Side-chain choices for a minibinder against a bacterial tyrosine kinase

Target, a non-specific protein-tyrosine kinase from the Terrabacteria group: MAKSSLITLNDPRSSASEAYRSLRTNLVFSSLENTLHTVLVTSPAPGEGKSTALANLAVTMAQSGKRTLIVDTDLRRPTQHEIWGIPQEPGLTNMIVGDVTNPPIIATEVESLSVLPTGARPPNPADLLGSARMAGLIETIKAQADFVLFDAPPIIAVTDAALLAAHLDGVLLVLRAGSTRREHAAQAKEQLDRLNIRIIGSVLLNAQVEAGMGSYYTESGQ

Starting minibinder, 63 residues: MVEFVPPDDDLLAEIDDPNVLFAGPLDPDDPDRALATYFDEDGRAEARVLYRDGGRWRLEEVQ

Backbone model:
Amino acid sequence: MAKSSLITLNDPRSSASEAYRSLRTNLVFSSLENTLHTVLVTSPAPGEGKSTALANLAVTMAQSGKRTLIVDTDLRRPTQHEIWGIPQEPGLTNMIVGDVTNPPIIATEVESLSVLPTGARPPNPADLLGSARMAGLIETIKAQADFVLFDAPPIIAVTDAALLAAHLDGVLLVLRAGSTRREHAAQAKEQLDRLNIRIIGSVLLNAQVEAGMGSYYTESGQ
Amino acid sequence: MVEFVPPDDDLLAEIDDPNVLFAGPLDPDDPDRALATYFDEDGRAEARVLYRDGGRWRLEEVQ
Repeated sequence: MAKSSLITLNDPRSSASEAYRSLRTNLVFSSLENTLHTVLVTSPAPGEGKSTALANLAVTMAQSGKRTLIVDTDLRRPTQHEIWGIPQEPGLTNMIVGDVTNPPIIATEVESLSVLPTGARPPNPADLLGSARMAGLIETIKAQADFVLFDAPPIIAVTDAALLAAHLDGVLLVLRAGSTRREHAAQAKEQLDRLNIRIIGSVLLNAQVEAGMGSYYTESGQ
Repeated sequence: MVEFVPPDDDLLAEIDDPNVLFAGPLDPDDPDRALATYFDEDGRAEARVLYRDGGRWRLEEVQ
């Protein structure tokens, strides 16, 4: 059926897809007084599902009529090119080192949704992402879309995510129910708070609200 | 499912539960209920509802 693993494309009427549309709505609502243009998406630890969650959110943003750009900045374990079935190179690293004159952004099958893949893995990911060149390129990248979602490596493992977040409008922290450890989530929150980085909120994947509220959600496709 | 918890530092401080890392309003029309990112006794994340009763926040029981 769909070549993508994205629930928002495979089953757009599912309760999971509705939850991503609600997430979009909540993010837009939280930005009414302040522009929320650039969002860094990260997780405390590897394997929490952040890249897929980002992609699903991006689908819902694009379908609402927003020009939406995914920027894969997880230079250590890039995944967006696999999710979208596009080449990994050229990409962000090519922009930073000056190998391209225009952003190598690729349109997806979803109208108004595009991806900037990582490019080749450099020997020094944190140095590139923290460079003055990257900081200057953020303005160029912002101009490409109404919403720009940066897919960043896990926050507690490396400094990459924090270096980027200092230049962006906020961080969305992705967690996974039954999997994410308290100590990892607490450490992630503490690192971001210590740096005065705006946490837009947390997203809990594979969650079921335990009391009373579960009855509001009905699985589609019965 | 996917649950979003916006930050509400005042609410989080009111709850004052070390097992709750993020909390925000569940319903803007009901200030006595909150949605929280809660960590169970095994240290695993879950979404829970809390309610305010007599000035104190408590986990809503699951039946």

The site combines target strands, notably S202 to A207, with neighboring helices and the loop from A177 to R181. The binder's first strand pairs with the target's S202 stretch through backbone hydrogen bonds, and its fourth strand bonds to the backbone of target G178, T180 and R182. Binder F4, F22 and F39 supply aromatic contact alongside these pairings.

All structures here are models, and every outcome is a prediction drawn from them rather than a measurement. Each round makes one binder substitution in the template, meaning the best design so far.

1. N19D leaves predicted affinity about level with the starting design. Binder N19, in a loop, only grazes target R182, while the aspartate forms a salt bridge with it. The charges suit each other, but an exposed ion pair may earn little more than it costs to take both groups out of water. The template keeps N19.

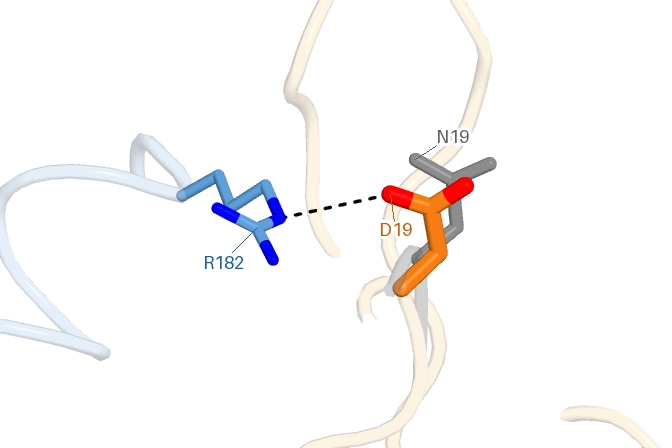
N19D beside target R182, with the old side chain gray, the new one orange and target residues blue. Throughout, dashed lines are the polar contacts of just the one model drawn; the discussion ignores those that don't recur across predictions.

2. After E3H, computed affinity is essentially unchanged. In the first strand, histidine keeps the glutamate's backbone bond to target L204 and its contacts with A207 and V209. It adds a hydrogen bond to the A207 backbone, and binder F22 reaches target L175. These additions bring no clear benefit, so E3 stays.

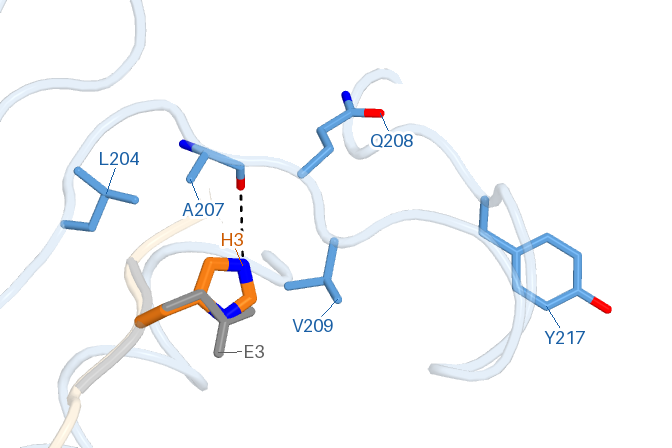
E3H with target L204, A207, Q208, V209 and Y217.

3. Carrying L21F, the binder is expected to attach about as firmly as before. This second-strand leucine lies against target A185, A186 and K189; phenylalanine gives up A186 and extends to L173 and L175. Binder N19 and D40 gain hydrogen bonds to target R182, while binder F22 trades target L173 for G201. The larger ring may mostly be taking over surface from its neighbor, and it is not kept.

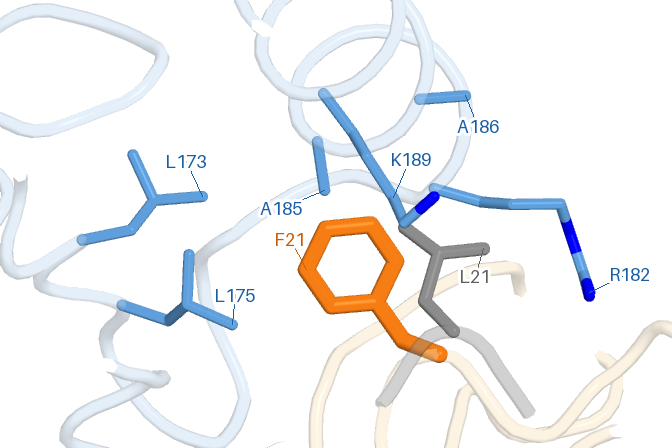
L21F among target L173, L175, R182, A185, A186 and K189.

4. With E3V, the binder is predicted to bind the target more readily. Valine preserves the backbone bond to target L204 and the contact with A207, and meets Y217 in place of V209. Binder M1 picks up V209, and binder A47 and V49 reach target M213. A beta-branched side chain favors strand geometry, and an uncharged one plausibly suits these nonpolar neighbors better than glutamate. E3V joins the template.

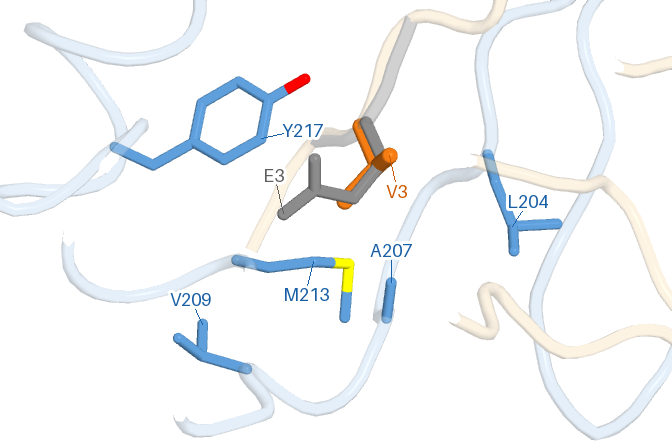
E3V with target L204, A207, V209, M213 and Y217.

5. The D27S variant and the template bind about equally in the model. The loop aspartate has no lasting contact with the target, whereas serine touches target Y216. Nearby, target Y217 gains binder L35 and loses binder M1. This looks like an even exchange at the rim of the site, and D27 remains.

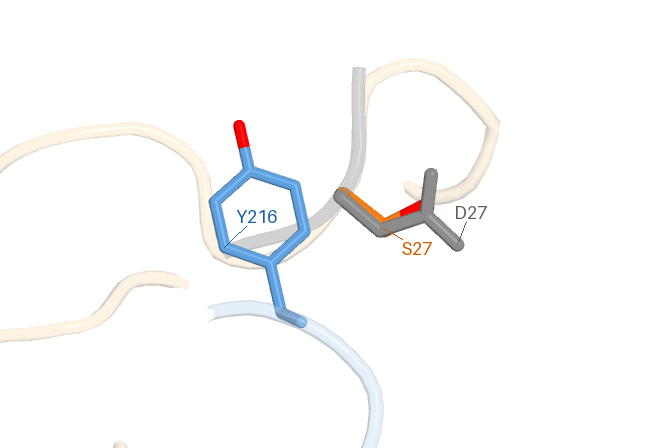
D27S next to target Y216.

6. Putting V2I on the template leaves its predicted grip much the same. Both first-strand side chains rest against target A19, Y20 and L205, so the extra carbon finds no new partner, and binder M1 loses touch with target Y217. Either branched hydrophobe seems adequate. The template keeps valine.

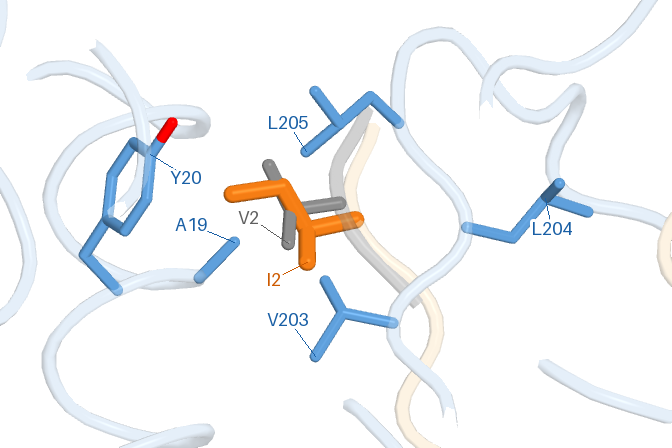
V2I with target A19, Y20, V203, L204 and L205.

7. Q63T makes no real difference to predicted affinity. The binder's C-terminal glutamine touches target A211, and the shorter threonine has no consistent partner. Chain ends are often mobile, which may be why this contact is worth so little. Q63 stays.

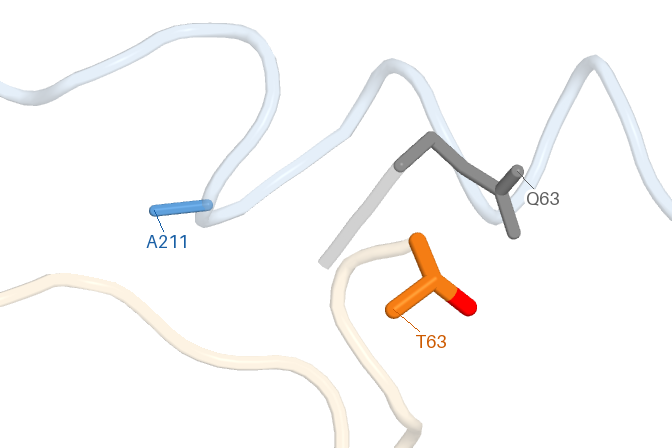
Q63T near target A211.

8. After F4L, computed affinity is reduced. The first-strand phenylalanine sits among target L23, N26, L172, I200 and G201. Leucine holds on to L23, N26 and G201 but loses L172 and I200, and a new contact between binder L26 and target M213 does not compensate. The likely lesson is that hydrophobicity alone is insufficient here, because the pocket needs the reach of the ring. F4 is retained.

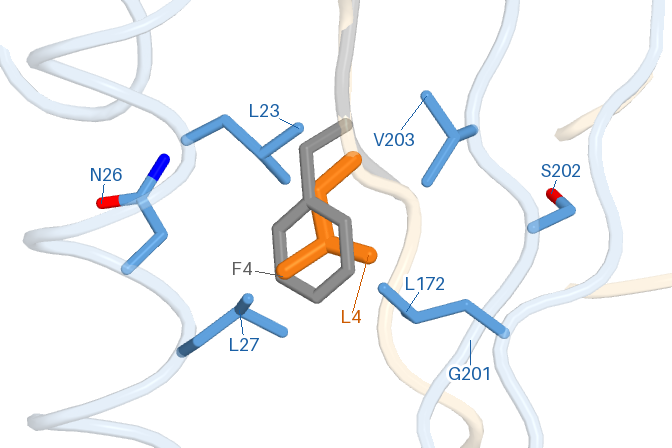
F4L among target L23, N26, L27, L172, G201, S202 and V203.

9. Carrying L12E, the binder is expected to hold on about as firmly as the template. Leucine in this binder helix only brushes target K189, and so does glutamate, with no salt bridge forming. Binder P7, L21 and F39 lose contact with target I200, A186 and R181 respectively, at no evident cost. Placing an acid near a lysine does not guarantee a pairing, and L12 stays.

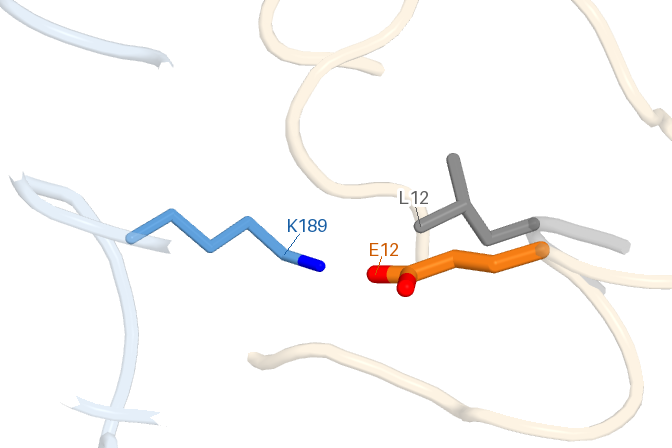
L12E near target K189.

10. With V3P, the binder is predicted to bind less readily. Proline still makes a backbone bond with target L204 and touches A207, but its side chain meets L204 rather than Y217. Binder F22 trades target I199 for L175, and binder T37 loses its hydrogen bond to target S202. Proline lacks an amide hydrogen and restricts the backbone, so it probably fits the paired strand less well than valine does. V3 remains.

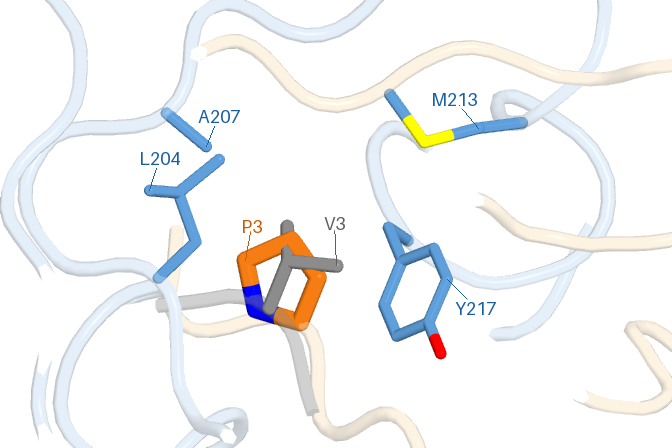
V3P with target L204, A207, M213 and Y217.

11. The F39Q variant binds far more weakly than the template in the model. From the third strand, phenylalanine covers target T180, R181, R182 and A185. Glutamine gains a hydrogen bond to R182 but touches only that residue. Arginine offers a long hydrocarbon stem as well as a charge, so this polar-looking patch can suit a broad ring, and losing that coverage probably explains the drop. F39 is retained.

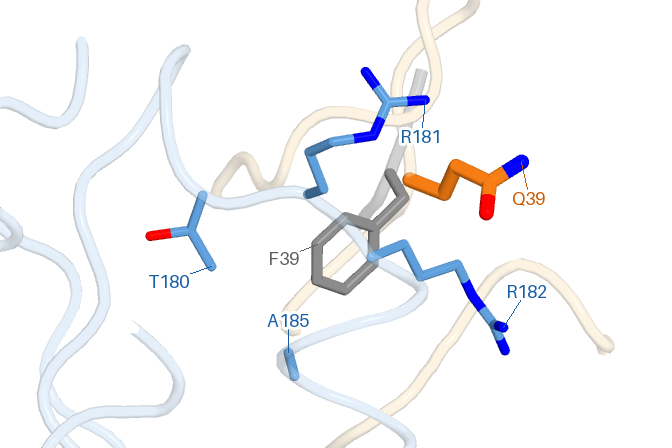
F39Q with target T180, R181, R182 and A185.

12. Putting A45M on the template loosens its predicted grip. The fourth-strand alanine contributes backbone bonds to target G178 and T180. Methionine keeps them and adds contact with target L175, R176, A177 and L204, while binder V5, F22 and T37 also gain nonpolar contacts. However, binder R44 comes away from target G178, and T37 loses its bond to target S202. The extra bulk may crowd a closely fitted junction, though the contacts alone do not settle it. A45 stays.

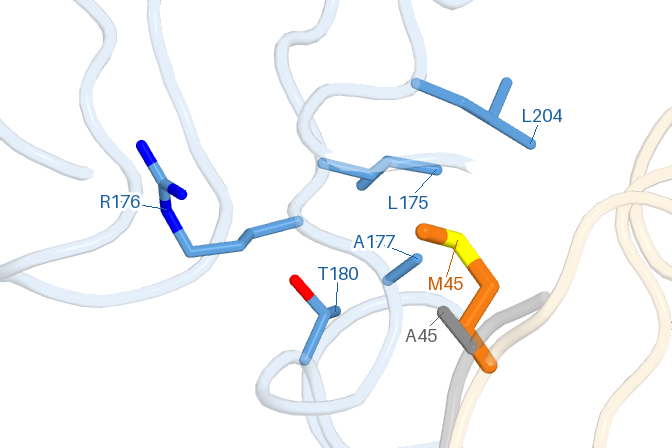
A45M among target L175, R176, A177, T180 and L204.

13. F22Y brings a decline in predicted affinity. The second-strand phenylalanine contacts target L173, K189, I199 and S202. Tyrosine loses L173, and binder L21 slips off target A186. The added hydroxyl finds no hydrogen bond on the target, so it may be costly to bury or may push the ring out of place. The template keeps F22.

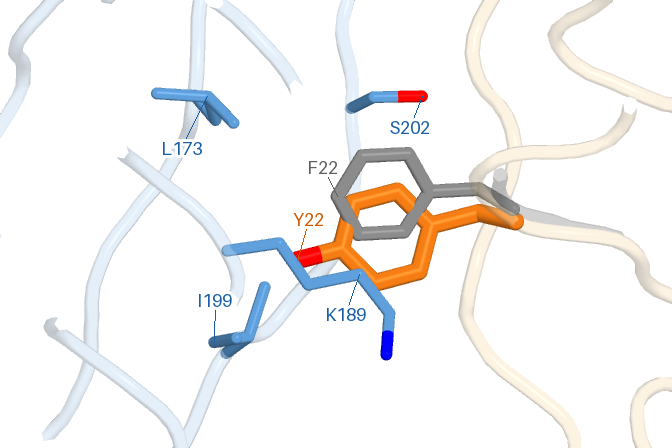
F22Y with target L173, K189, I199 and S202.

14. After V5F, computed affinity is about the same. Either residue engages the target through a first-strand backbone bond to S202. Around it, binder F22 trades target I199 for L175, binder L35 reaches target Y217, and binder V3 and F4 lose target A207 and I200 respectively. The backbone appears to do the work at this position, so the ring adds little. V5 stays.

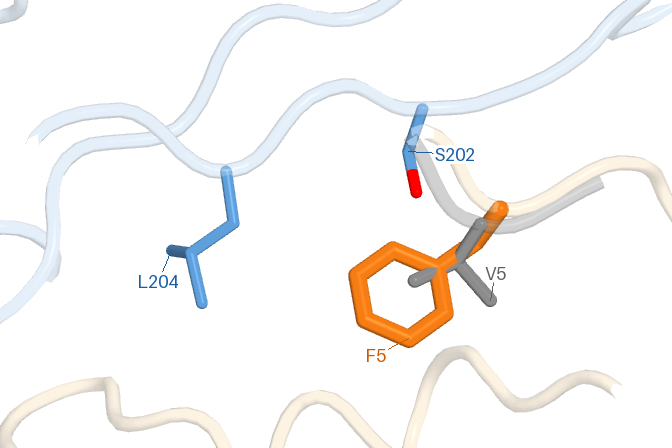
V5F beside target S202 and L204.

15. Carrying M1T, the binder is expected to attach with similar firmness. Both residues begin the first strand with backbone bonds to target N206 and A207 and contact with V209. Threonine gives up target Y217 but hydrogen-bonds to the backbone of S15, and binder L26 meets target M213. The gains and losses seem to balance, and M1 remains.

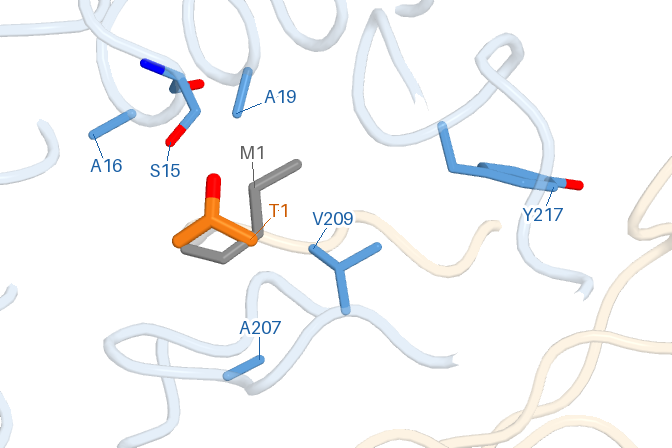
M1T with target S15, A16, A19, A207, V209 and Y217.

16. With T37A, the binder is predicted to bind more readily. The third-strand threonine hydrogen-bonds to target S202, whereas alanine drops that bond and rests against L204. Binder F22 gains target L175, and binder F4 loses target I200. A smaller, nonpolar side chain may let the surfaces settle together without burying a hydroxyl. This also suggests that losing the S202 bond was not itself the trouble in rounds 10 and 12. T37A joins E3V in the template.

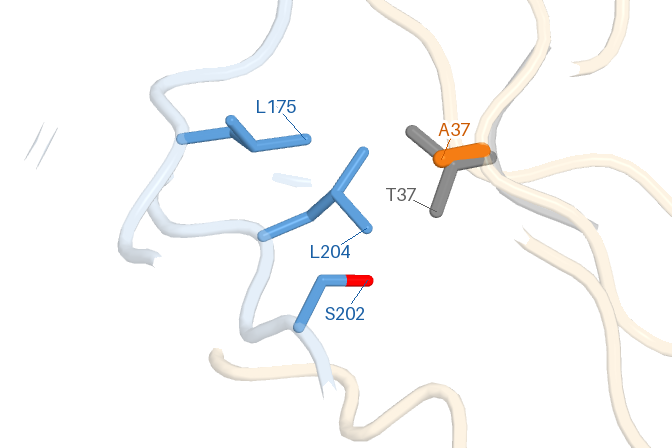
T37A with target L175, S202 and L204.

17. The P7S variant binds about as well as the updated template in the model. The loop proline leans on target I200. Serine instead touches I199, hydrogen-bonds to its backbone, and makes a backbone bond with I200. The new bonds may be offset by the loss of proline's rigidity and nonpolar contact. P7 stays.

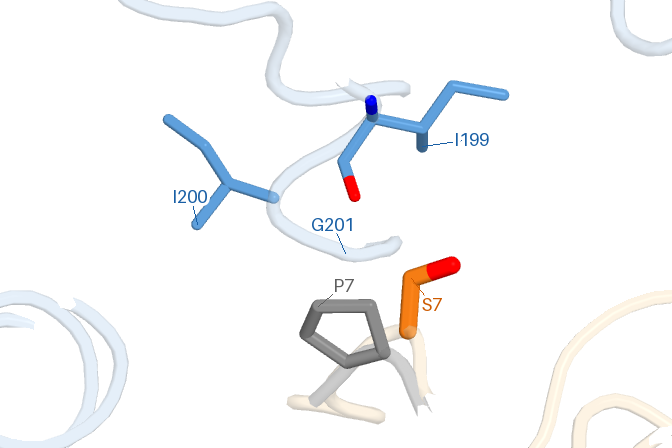
P7S beside target I199, I200 and G201.

18. Putting V2I on this template leaves the predicted grip about unchanged. Valine here contacts target Y20 and L205; isoleucine adds A19 and L23, and binder V3 reaches target M213. Unlike in round 6, the larger side chain finds extra partners, yet the outcome is the same, and the contacts do not explain why. V2 remains.

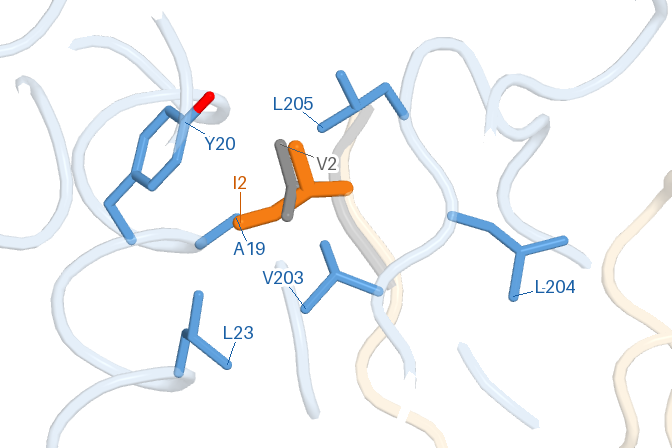
V2I with target A19, Y20, L23, V203, L204 and L205.

The best design overall carries E3V and T37A. Its interface is modelled with confidence, and it is predicted to bind far better than the starting design.

Final sequence: MVVFVPPDDDLLAEIDDPNVLFAGPLDPDDPDRALAAYFDEDGRAEARVLYRDGGRWRLEEVQ

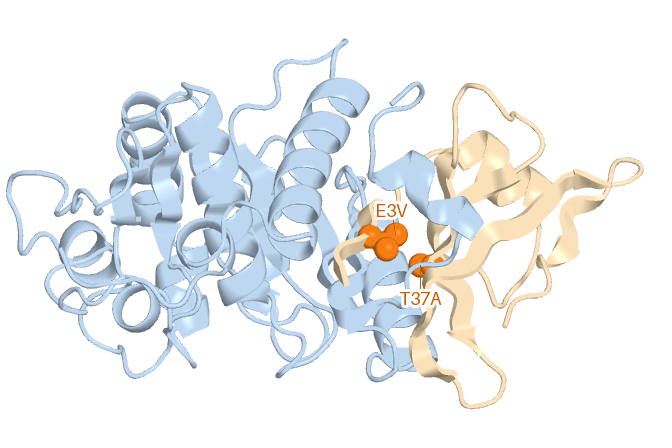
The final complex, with the target pale blue, the binder pale orange and the side chains that differ from the start as orange spheres.

The predictions favor a binder that keeps its backbone pairings: positions 1, 3 and 5 along target S202 to A207, and positions 43 and 45 against target G178, T180 and R182. Around these, they favor phenylalanine at three binder positions. F4 fills the pocket by target L23 and L172, F22 lies by target L173 and K189, and F39 covers target T180 to R182 and A185. Leucine, tyrosine and glutamine respectively all weaken predicted binding, glutamine by the most.

Near target L204, the models prefer compact nonpolar side chains: valine at binder position 3, and alanine at 37 and 45. Proline at 3 and methionine at 45 are choices to avoid. Binder positions 1, 2, 5, 7, 12, 19, 21, 27 and 63 tolerate the alternatives tried without clear gain. Added hydrogen bonds or a salt bridge bring no predicted improvement in these rounds, so the models favor a close nonpolar fit around intact strand pairing over simply collecting more contacts.